# Mutations in a nanobody against a bacterial sulfur reductase

The nanobody covered a largely helical surface of a bacterial sulfur reductase, where acidic side chains lay among small residues, leucines and accessible backbone groups. All structures and binding outcomes described here were predicted by modelling, not measured.

Target sequence: MPATTVYSVRVSIMSSPATEAGMYAEAWRFIAMALAEPAADSTELISEQPYQPEWLTPALGELATVALDAWQGEHTRLFTFPAVCPPFASPFLEDGMLDGYRAGELERFYGQFDLAIQGLPADYLGTMAEFIGFFLEKDDTSAAADFYREYLADWLDRFCDCLEGHAEFTFYRELAGEIRRQARGLRP

Starting binder: QVQLQESGGGLVQAGGSLRLSCAASGTILSLSATGWYRQAPGKEREFVATILSSGKTFYADSVKGRFTISRDNAKNTVYLQMNSLKPEDTAVYYCAVVNRRLDNKQYWGQGTQVTVSS

In silico complex, binder last:
């Protein structure tokens, strides 16, 4: 269990059944995979995921025949410093920083679940998405909603706005909408 | 040197069928992702179907259930079987391929015209 009381979670209202919570877990894992740097096998890996949103078929089918360098170039332009749409909380926060207590909480929290954050800030969206997936897989939707409120709610919509407005591949524009849809499922 | 040659286009009445072929040289389609795209006059190119090296297939919603993509590894050829054709299927059809184990570049054929009359 997390050592901190920041995640003291009152079981309140679940918006969905347990089977829907399991599918939401897979959707957040899909988001994490979709944000990762593409490699030669990325199309196959994405196509093998349990979560397959309807928009994925044309987007992934098209992406599968794009040269990997072109896909990687778009990924780098969007997400790698100096990124057009950095997938981190701090660039979108008013002070440009996640406070030191919250950053430390995230790092300790991730350590409890053996999540690797090597070379990435604690506020990386991909890691946060994996963490939400862990909570939802265990049917702990209250913990997932509290994590969203504490660490994502203040900035995630602005990231999605950026991605939707600047992405040149349909895959990434649709991903912005997917992130919004899944985030709505975590709101009370 | 990768070369793709589409064939099988033509004029067909609505409700009819055509089979397009994309024969490849200089790459191995069983190790590649191969897709069919189409472009009607005045419109942007759109995705039709893809077959992955694993054999898994993807279809655009507008063709799902009517079109089938397949691959013959011995002939190094990908096919698009088009059934129940509609006038809105009228376009130039292109095949595209990426072999991520070879040079990781995208190659296109010259295109083949499909015209569906009402």
């Amino acid at each position: 269990m997390p050592a901190t009381t920041v995640y003291s979670v009152r079981v309140s209202i679940m918006s969905s059944p347990a089977t829907e919570a399991g599918m939401y877990a897979e959707a957040w894992r899909f988001i994490a995979m979709a944000l990762a740097e593409p490699a030669a096998d990325s199309t196959e890996l994405i196509s093998e995921q349990p979560y397959q949103p309807e928009w994925l078929t044309p987007a992934l089918g098209e992406l599968a025949t794009v040269a990997l360098d072109a896909w990687q170039g778009e990924h780098t332009r969007l997400f790698t410093f100096p990124a057009v749409c950095p997938p981190f909380a701090s660039p979108f926060l008013e002070d440009g920083m996640l406070d030191g207590y919250r950053a430390g909480e995230l790092e300790r929290f991730y350590g409890q679940f053996d999540l690797a954050i090597q070379g990435l800030p604690a506020d990386y969206l991909g890691t946060m998405a994996e963490f939400i997936g862990f909570f939802l897989e265990k049917d702990d939707t209250s913990a997932a909603a509290d994590f969203y409120r504490e660490y994502l709610a203040d900035w995630l919509d602005r990231f999605c706005d950026c991605l939707e407005g600047h992405a040149e591949f349909t895959f990434y524009r649709e991903l912005a909408g997917e992130i919004r849809r899944q985030a709505r499922g975590l709101r009370p | 040197q990768v070369q793709l040659q589409e064939s099988g286009g033509g004029l067909v009445q609505a409700g009819g069928s055509l089979r397009l072929s994309c024969a490849a040289s200089g790459t191995i389609l069983s190790l590649s992702a191969t897709g069919w795209y189409r472009q009607a006059p005045g419109k942007e190119r759109e995705f039709v179907a893809t077959i992955l090296s694993s054999g898994k297939t993807f279809y655009a919603d507008s063709v799902k259930g009517r079109f089938t993509i397949s691959r013959d590894n011995a002939k190094n050829t990908v096919y698009l079987q088009m059934n129940s054709l509609k006038p809105e299927d009228t376009a130039v059809y292109y095949c595209a391929v990426v072999n991520r184990r070879l040079d990781n570049k995208q190659y296109w054929g010259q295109g083949t015209q499909v015209t569906v009359s009402s």

The binder's CDR2 loop faced the target between Thr43 and Gly61, its framework lay against Pro58, Gly61, Glu62 and Thr65, and its CDR3 reached Ala40 and the stretch from Leu63 to Trp71. Numbering is sequential along each chain, not by an antibody scheme. Each trial mutated the parent, meaning the best binder so far.

## Trial 1: Phe58Leu

With Phe58Leu, predicted association with the target was favored over the parent's. In CDR2, phenylalanine had rested against target Ser47, Thr57, Leu60 and Gly61. Leucine kept all but Ser47, and binder Arg100 gained contact with target Leu68. The smaller hydrophobic side chain may have fitted the helix more easily, and it was carried forward.

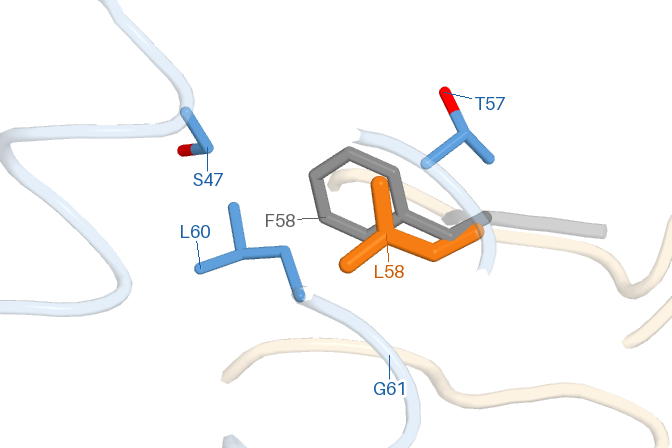
Phe58Leu, with the old side chain gray, the new one orange, and target Ser47, Thr57, Leu60 and Gly61 blue. The close-ups each come from a single predicted structure, whose polar contacts are dashed; the discussion ignores those that don't recur across predictions.

## Trial 2: Ser54Asn + Asn104Asp

The computed outcome of Ser54Asn + Asn104Asp was positive for binding. In CDR2, Asn54 exchanged serine's hydrogen bond to target Glu44 for bonds to Ser47 and Glu48, while still touching Glu44. In CDR3, Asp104 kept the contacts with target Leu68, adding packing against Ala67 and a hydrogen bond to the Asp69 backbone. The wider polar network probably helped, though neither mutation was tested alone. Both were retained.

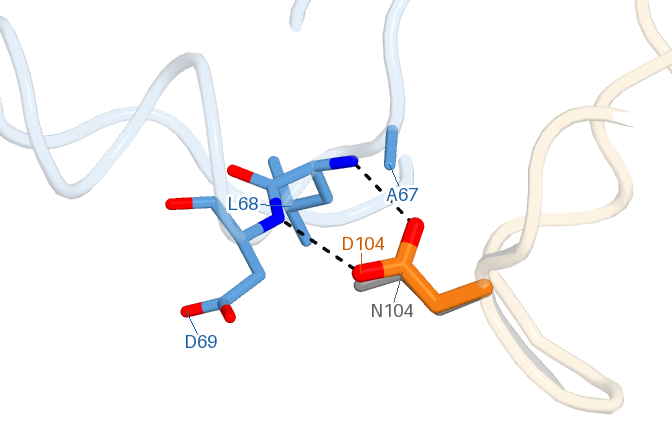
Asn104Asp beside target Ala67, Leu68 and Asp69.

## Trial 3: Leu52Asp + Arg100Ala

Leu52Asp + Arg100Ala greatly reduced predicted binding, and the variant could not be placed reliably. In the parent, Leu52 lay against target Thr43 and Glu44. Binder Arg100 touched target Ala40, Ala64, Leu68 and Trp71, and hydrogen-bonded to Thr43 and the backbones of Leu63, Ala64 and Val66. Alanine could not supply that network, while aspartate would bring negative charge near Glu44, so either mutation could have been responsible.

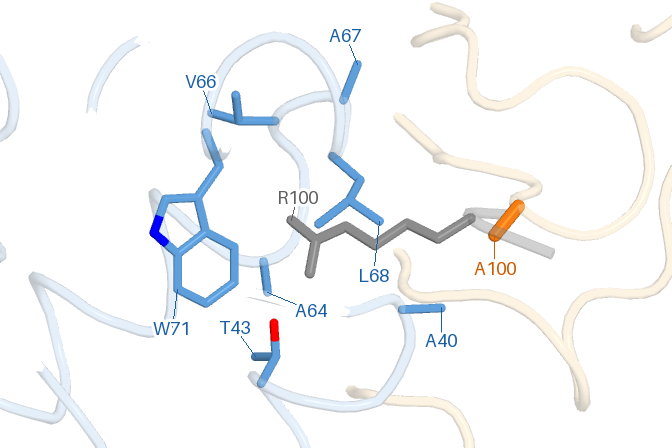
Arg100Ala laid onto the parent's pose, among target residues including Thr43, Ala64, Val66 and Trp71.

## Trial 4: Asp103Thr

The modelled affinity of Asp103Thr trailed the parent's by a wide margin, and no dependable binding mode emerged. Binder Asp103, in CDR3, had made no lasting contact with the target, so contacts did not explain the loss. It may have supported the loop's shape.

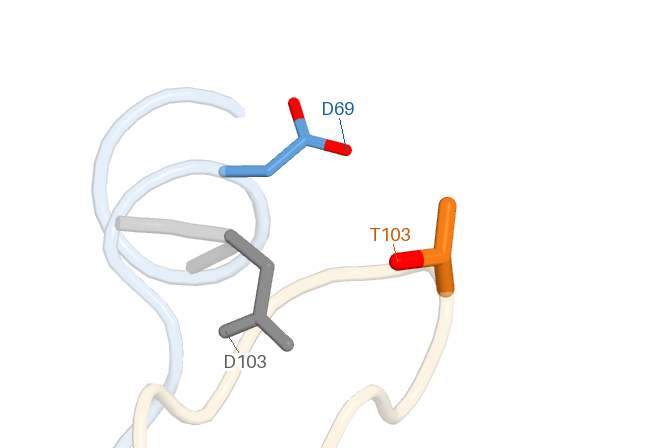
Asp103Thr laid onto the parent's pose, with target Asp69.

## Trial 5: Ala33Trp + Ala96His + Arg101Leu

For Ala33Trp + Ala96His + Arg101Leu, predicted association was strongly disfavored, and the binder's position was uncertain. Ala33 in CDR1 had sat against target Ala64. In CDR3, Ala96 had grazed target Thr65 and Arg101 had met target Ala40. Bulky rings in place of the alanines could have caused crowding, but the three effects were not separated.

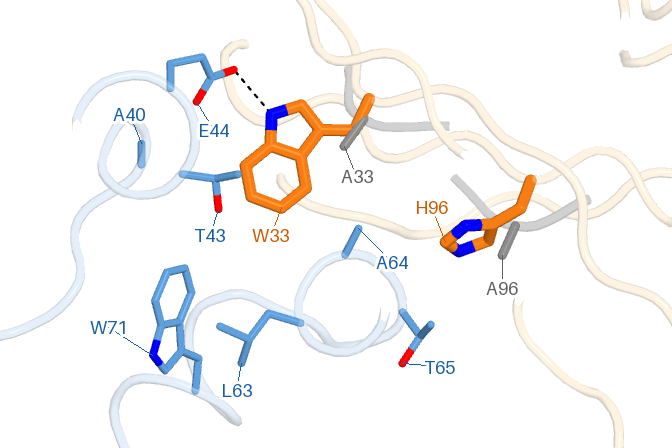
Ala33Trp and Ala96His with target residues including Ala64 and Thr65.

## Trial 6: Arg101Lys + Asp104Val

Computed against the parent, Arg101Lys + Asp104Val was strongly negative for binding. The binder shifted, Lys101 lacked arginine's contact with target Ala40, and Val104 left target Ala67, Leu68 and Asp69 to brush Ser90 and Asp123. Binder Arg100 lost target Thr43 and Ala64, and binder Val98 lost target Val66, suggesting disruption across CDR3.

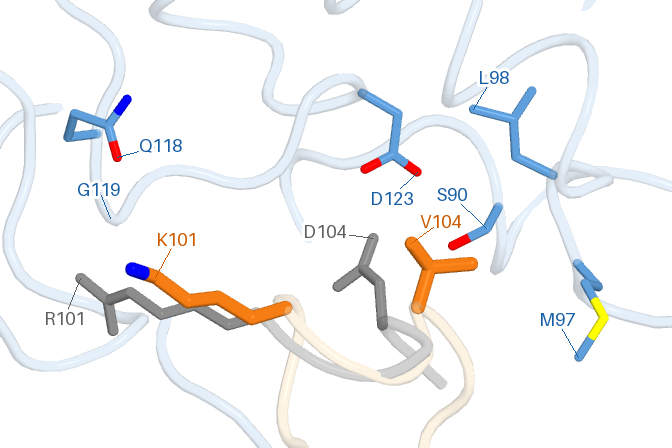
Arg101Lys + Asp104Val, with the parent laid onto the new pose and target residues including Ser90 and Asp123.

## Trial 7: Asp104Val

Asp104Val alone reduced predicted binding, though less severely than the pair. Valine touched target Leu68 and Asp69 and formed a backbone-to-backbone hydrogen bond with Leu68. The Ala67 contact and Asp69 bond disappeared, as did binder Val98's contact with target Val66. A branched, nonpolar side chain apparently suited this site less well than aspartate.

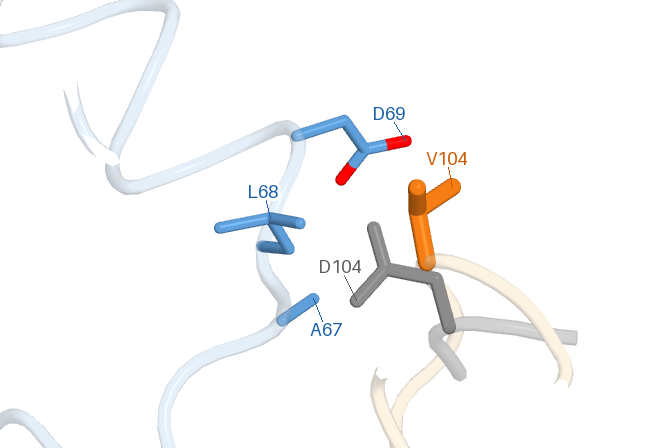
Asp104Val beside target Ala67, Leu68 and Asp69.

## Trial 8: Arg100Ile

The affinity expected from Arg100Ile fell far below the parent's, and no reliable complex was obtained. Isoleucine offered hydrophobic bulk but lacked the reach and hydrogen-bond donors with which arginine had engaged target Thr43 and the nearby backbone. That bulk was seemingly no substitute.

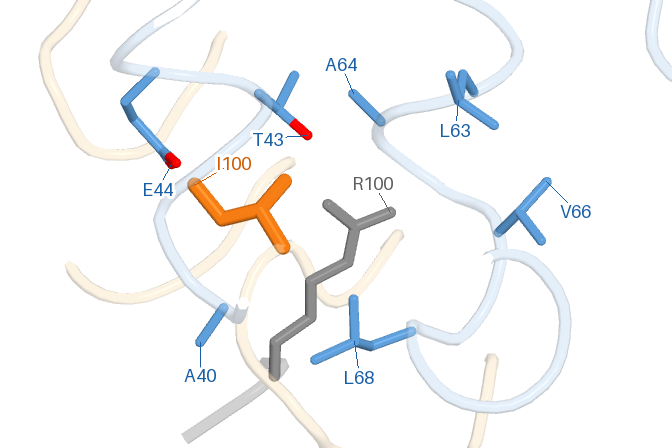
Arg100Ile laid onto the parent's pose, with target residues including Thr43, Leu63, Ala64 and Val66.

## Trial 9: Arg100Lys

For the binder carrying Arg100Lys, modelled association was strongly disfavored. Lysine kept target Ala40, Leu68 and the Leu63 backbone bond but lost Thr43, Ala64, Val66 and Trp71. Binder Asn54 also lost its bond to target Ser47. Together with the other substitutions here, this suggested that the site needed arginine's flat guanidinium group, which donates several hydrogen bonds at once, beyond positive charge alone.

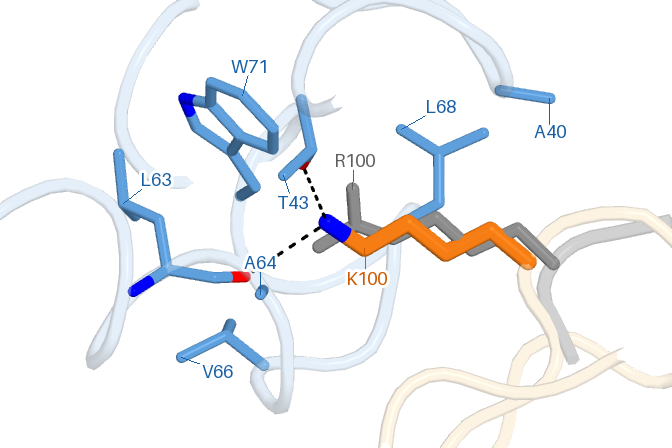
Arg100Lys among target residues including Ala40, Thr43, Leu63 and Trp71.

## Trial 10: Tyr59Pro

The computed effect of Tyr59Pro on binding was positive. This CDR2 tyrosine had only skimmed target Thr57 and Pro58, whereas proline settled against Thr57. Proline restricts the backbone and may also have steadied this segment. The variant became the parent.

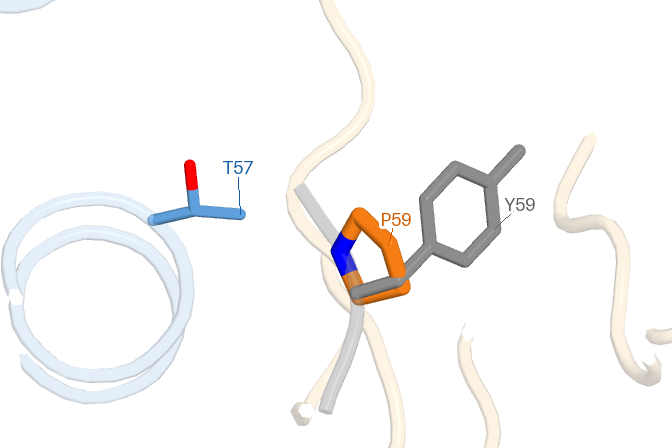
Tyr59Pro beside target Thr57.

## Trial 11: Ser53Arg

Ser53Arg did essentially nothing to predicted binding. In CDR2, a hydrogen bond to target Glu44 gave way to packing and a salt bridge with the same residue. The cost of ordering and desolvating arginine may have offset the attraction. The parent was unchanged.

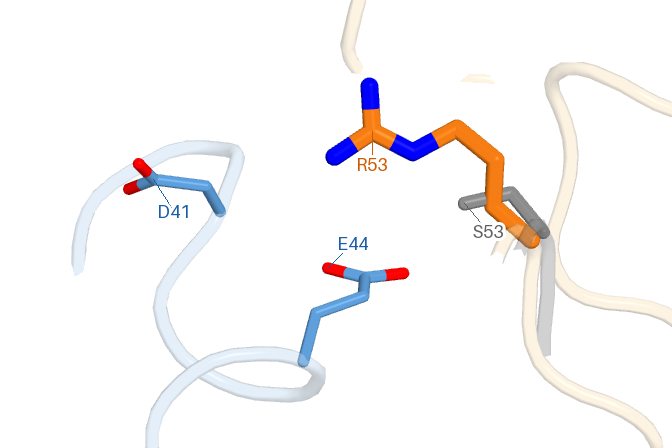
Ser53Arg with target Asp41 and Glu44.

## Trial 12: Ser53Arg + Leu102Glu + Lys105Thr

The predicted affinity of Ser53Arg + Leu102Glu + Lys105Thr exceeded the parent's. Arg53 leaned on target Glu44 in place of serine's hydrogen bond, while CDR3 positions 102 and 105 had no stable target contact before or after. A close like-charge approach between binder Asp104 and target Asp69 disappeared. Because Ser53Arg alone was neutral, one or both CDR3 mutations probably contributed indirectly. All three were kept.

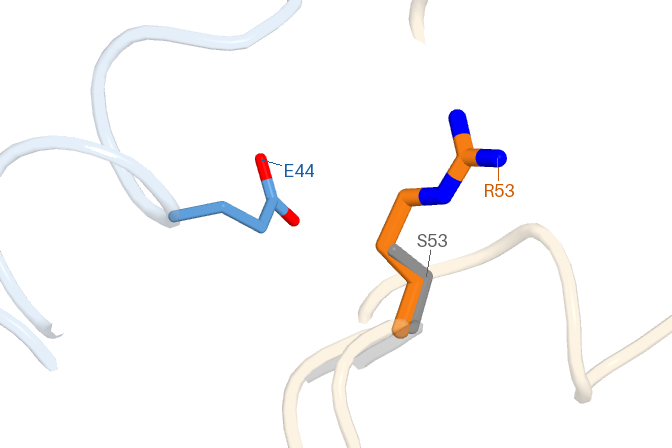
Ser53Arg beside target Glu44.

## Trial 13: Asp104Ser

With Asp104Ser, predicted association was on par with the parent's. Serine touched target Leu68 and bonded to it backbone to backbone, but lost Ala67 and Asp69. Binder Val98 and Arg101 lost target Ala67 and Ala40, respectively. Aspartate's extra contacts thus appeared dispensable in this parent, and valine's earlier penalty may have reflected its shape or hydrophobicity. Asp104 stayed.

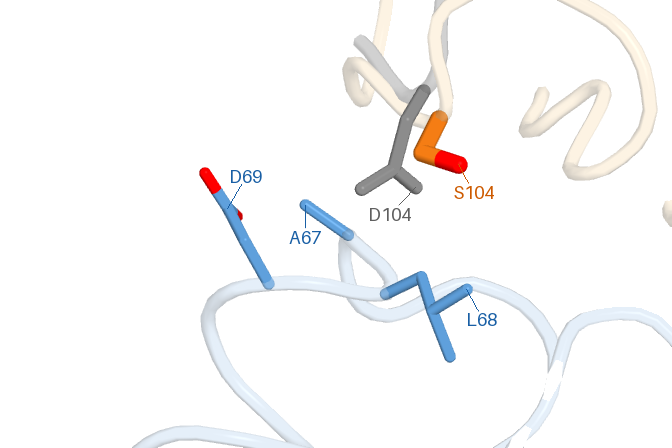
Asp104Ser beside target Ala67, Leu68 and Asp69.

## Trial 14: Thr34His + Lys56Arg + Leu58Phe

The computed outcome of Thr34His + Lys56Arg + Leu58Phe was strongly negative for binding. His34 in CDR1 grazed target Thr65, as threonine had. Arg56 in CDR2 touched target Ser47 and Glu48 but lacked lysine's bond to the Ser47 backbone. Phe58 regained target Ser47, and binder Val98 lost target Ala67. The missing bond and the reversal of trial 1 were plausible contributors, though neither was isolated here.

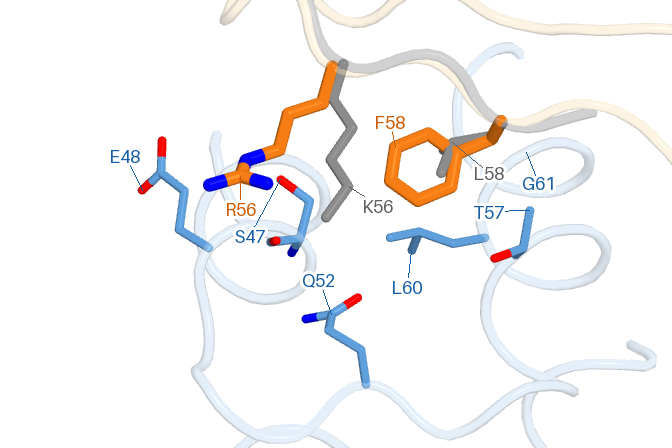
Lys56Arg and Leu58Phe with target residues including Ser47, Glu48, Thr57 and Leu60.

## Trial 15: Arg53Tyr

Arg53Tyr sharply reduced predicted binding. Arginine had touched target Glu44, whereas tyrosine found no steady partner and the binder moved. Binder Asn54 lost target Glu44 and Ser47, and framework Tyr37 lost its bond to the target's Glu62 backbone. Since serine and arginine were both tolerated, the rigid ring was probably hard to accommodate.

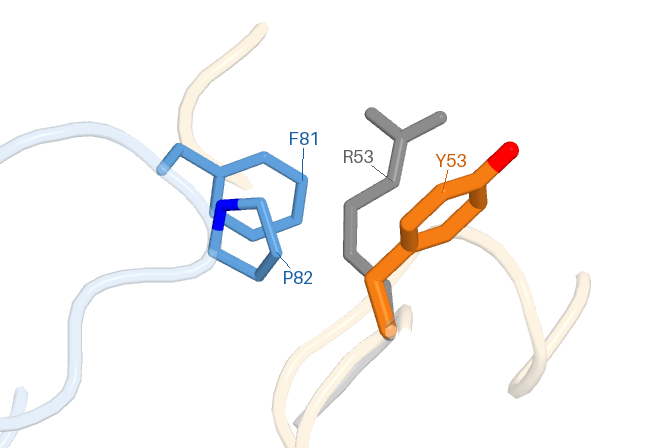
Arg53Tyr, with the parent laid onto the new pose and target Phe81 and Pro82.

## The final design and the target's preferences

The best design came from trial 12 and was predicted to bind far better than the start. It carried Ser53Arg + Ser54Asn + Phe58Leu + Tyr59Pro + Leu102Glu + Asn104Asp + Lys105Thr.

Final binder: QVQLQESGGGLVQAGGSLRLSCAASGTILSLSATGWYRQAPGKEREFVATILRNGKTLPADSVKGRFTISRDNAKNTVYLQMNSLKPEDTAVYYCAVVNRREDDTQYWGQGTQVTVSS

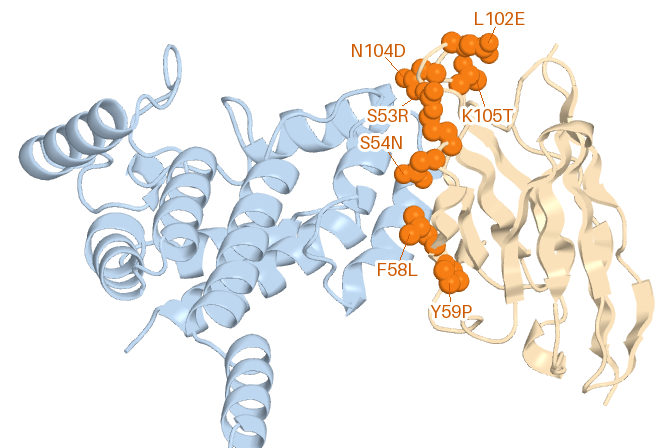
The final complex, with the target pale blue, the binder pale orange and side chains differing from the start as orange spheres.

The predictions favored a binder anchored by Arg100, bonded to target Thr43 and the backbone around Ala64. Binder Tyr37, Phe47, Thr50, Val98 and Gln106 also lined the interface but were never varied. In CDR2, the preferred design set compact Leu58 and Pro59 against target Thr57, with polar Arg53, Asn54 and Lys56 facing target Glu44, Ser47 and Glu48. In CDR3, the predictions favored keeping Asp103 and a small polar residue, aspartate or serine, at 104. They argued against replacing Arg100, even with lysine, against Val104 and Tyr53, and, less certainly because they were tested only in combinations, against Asp52 and bulky rings at 33 and 96.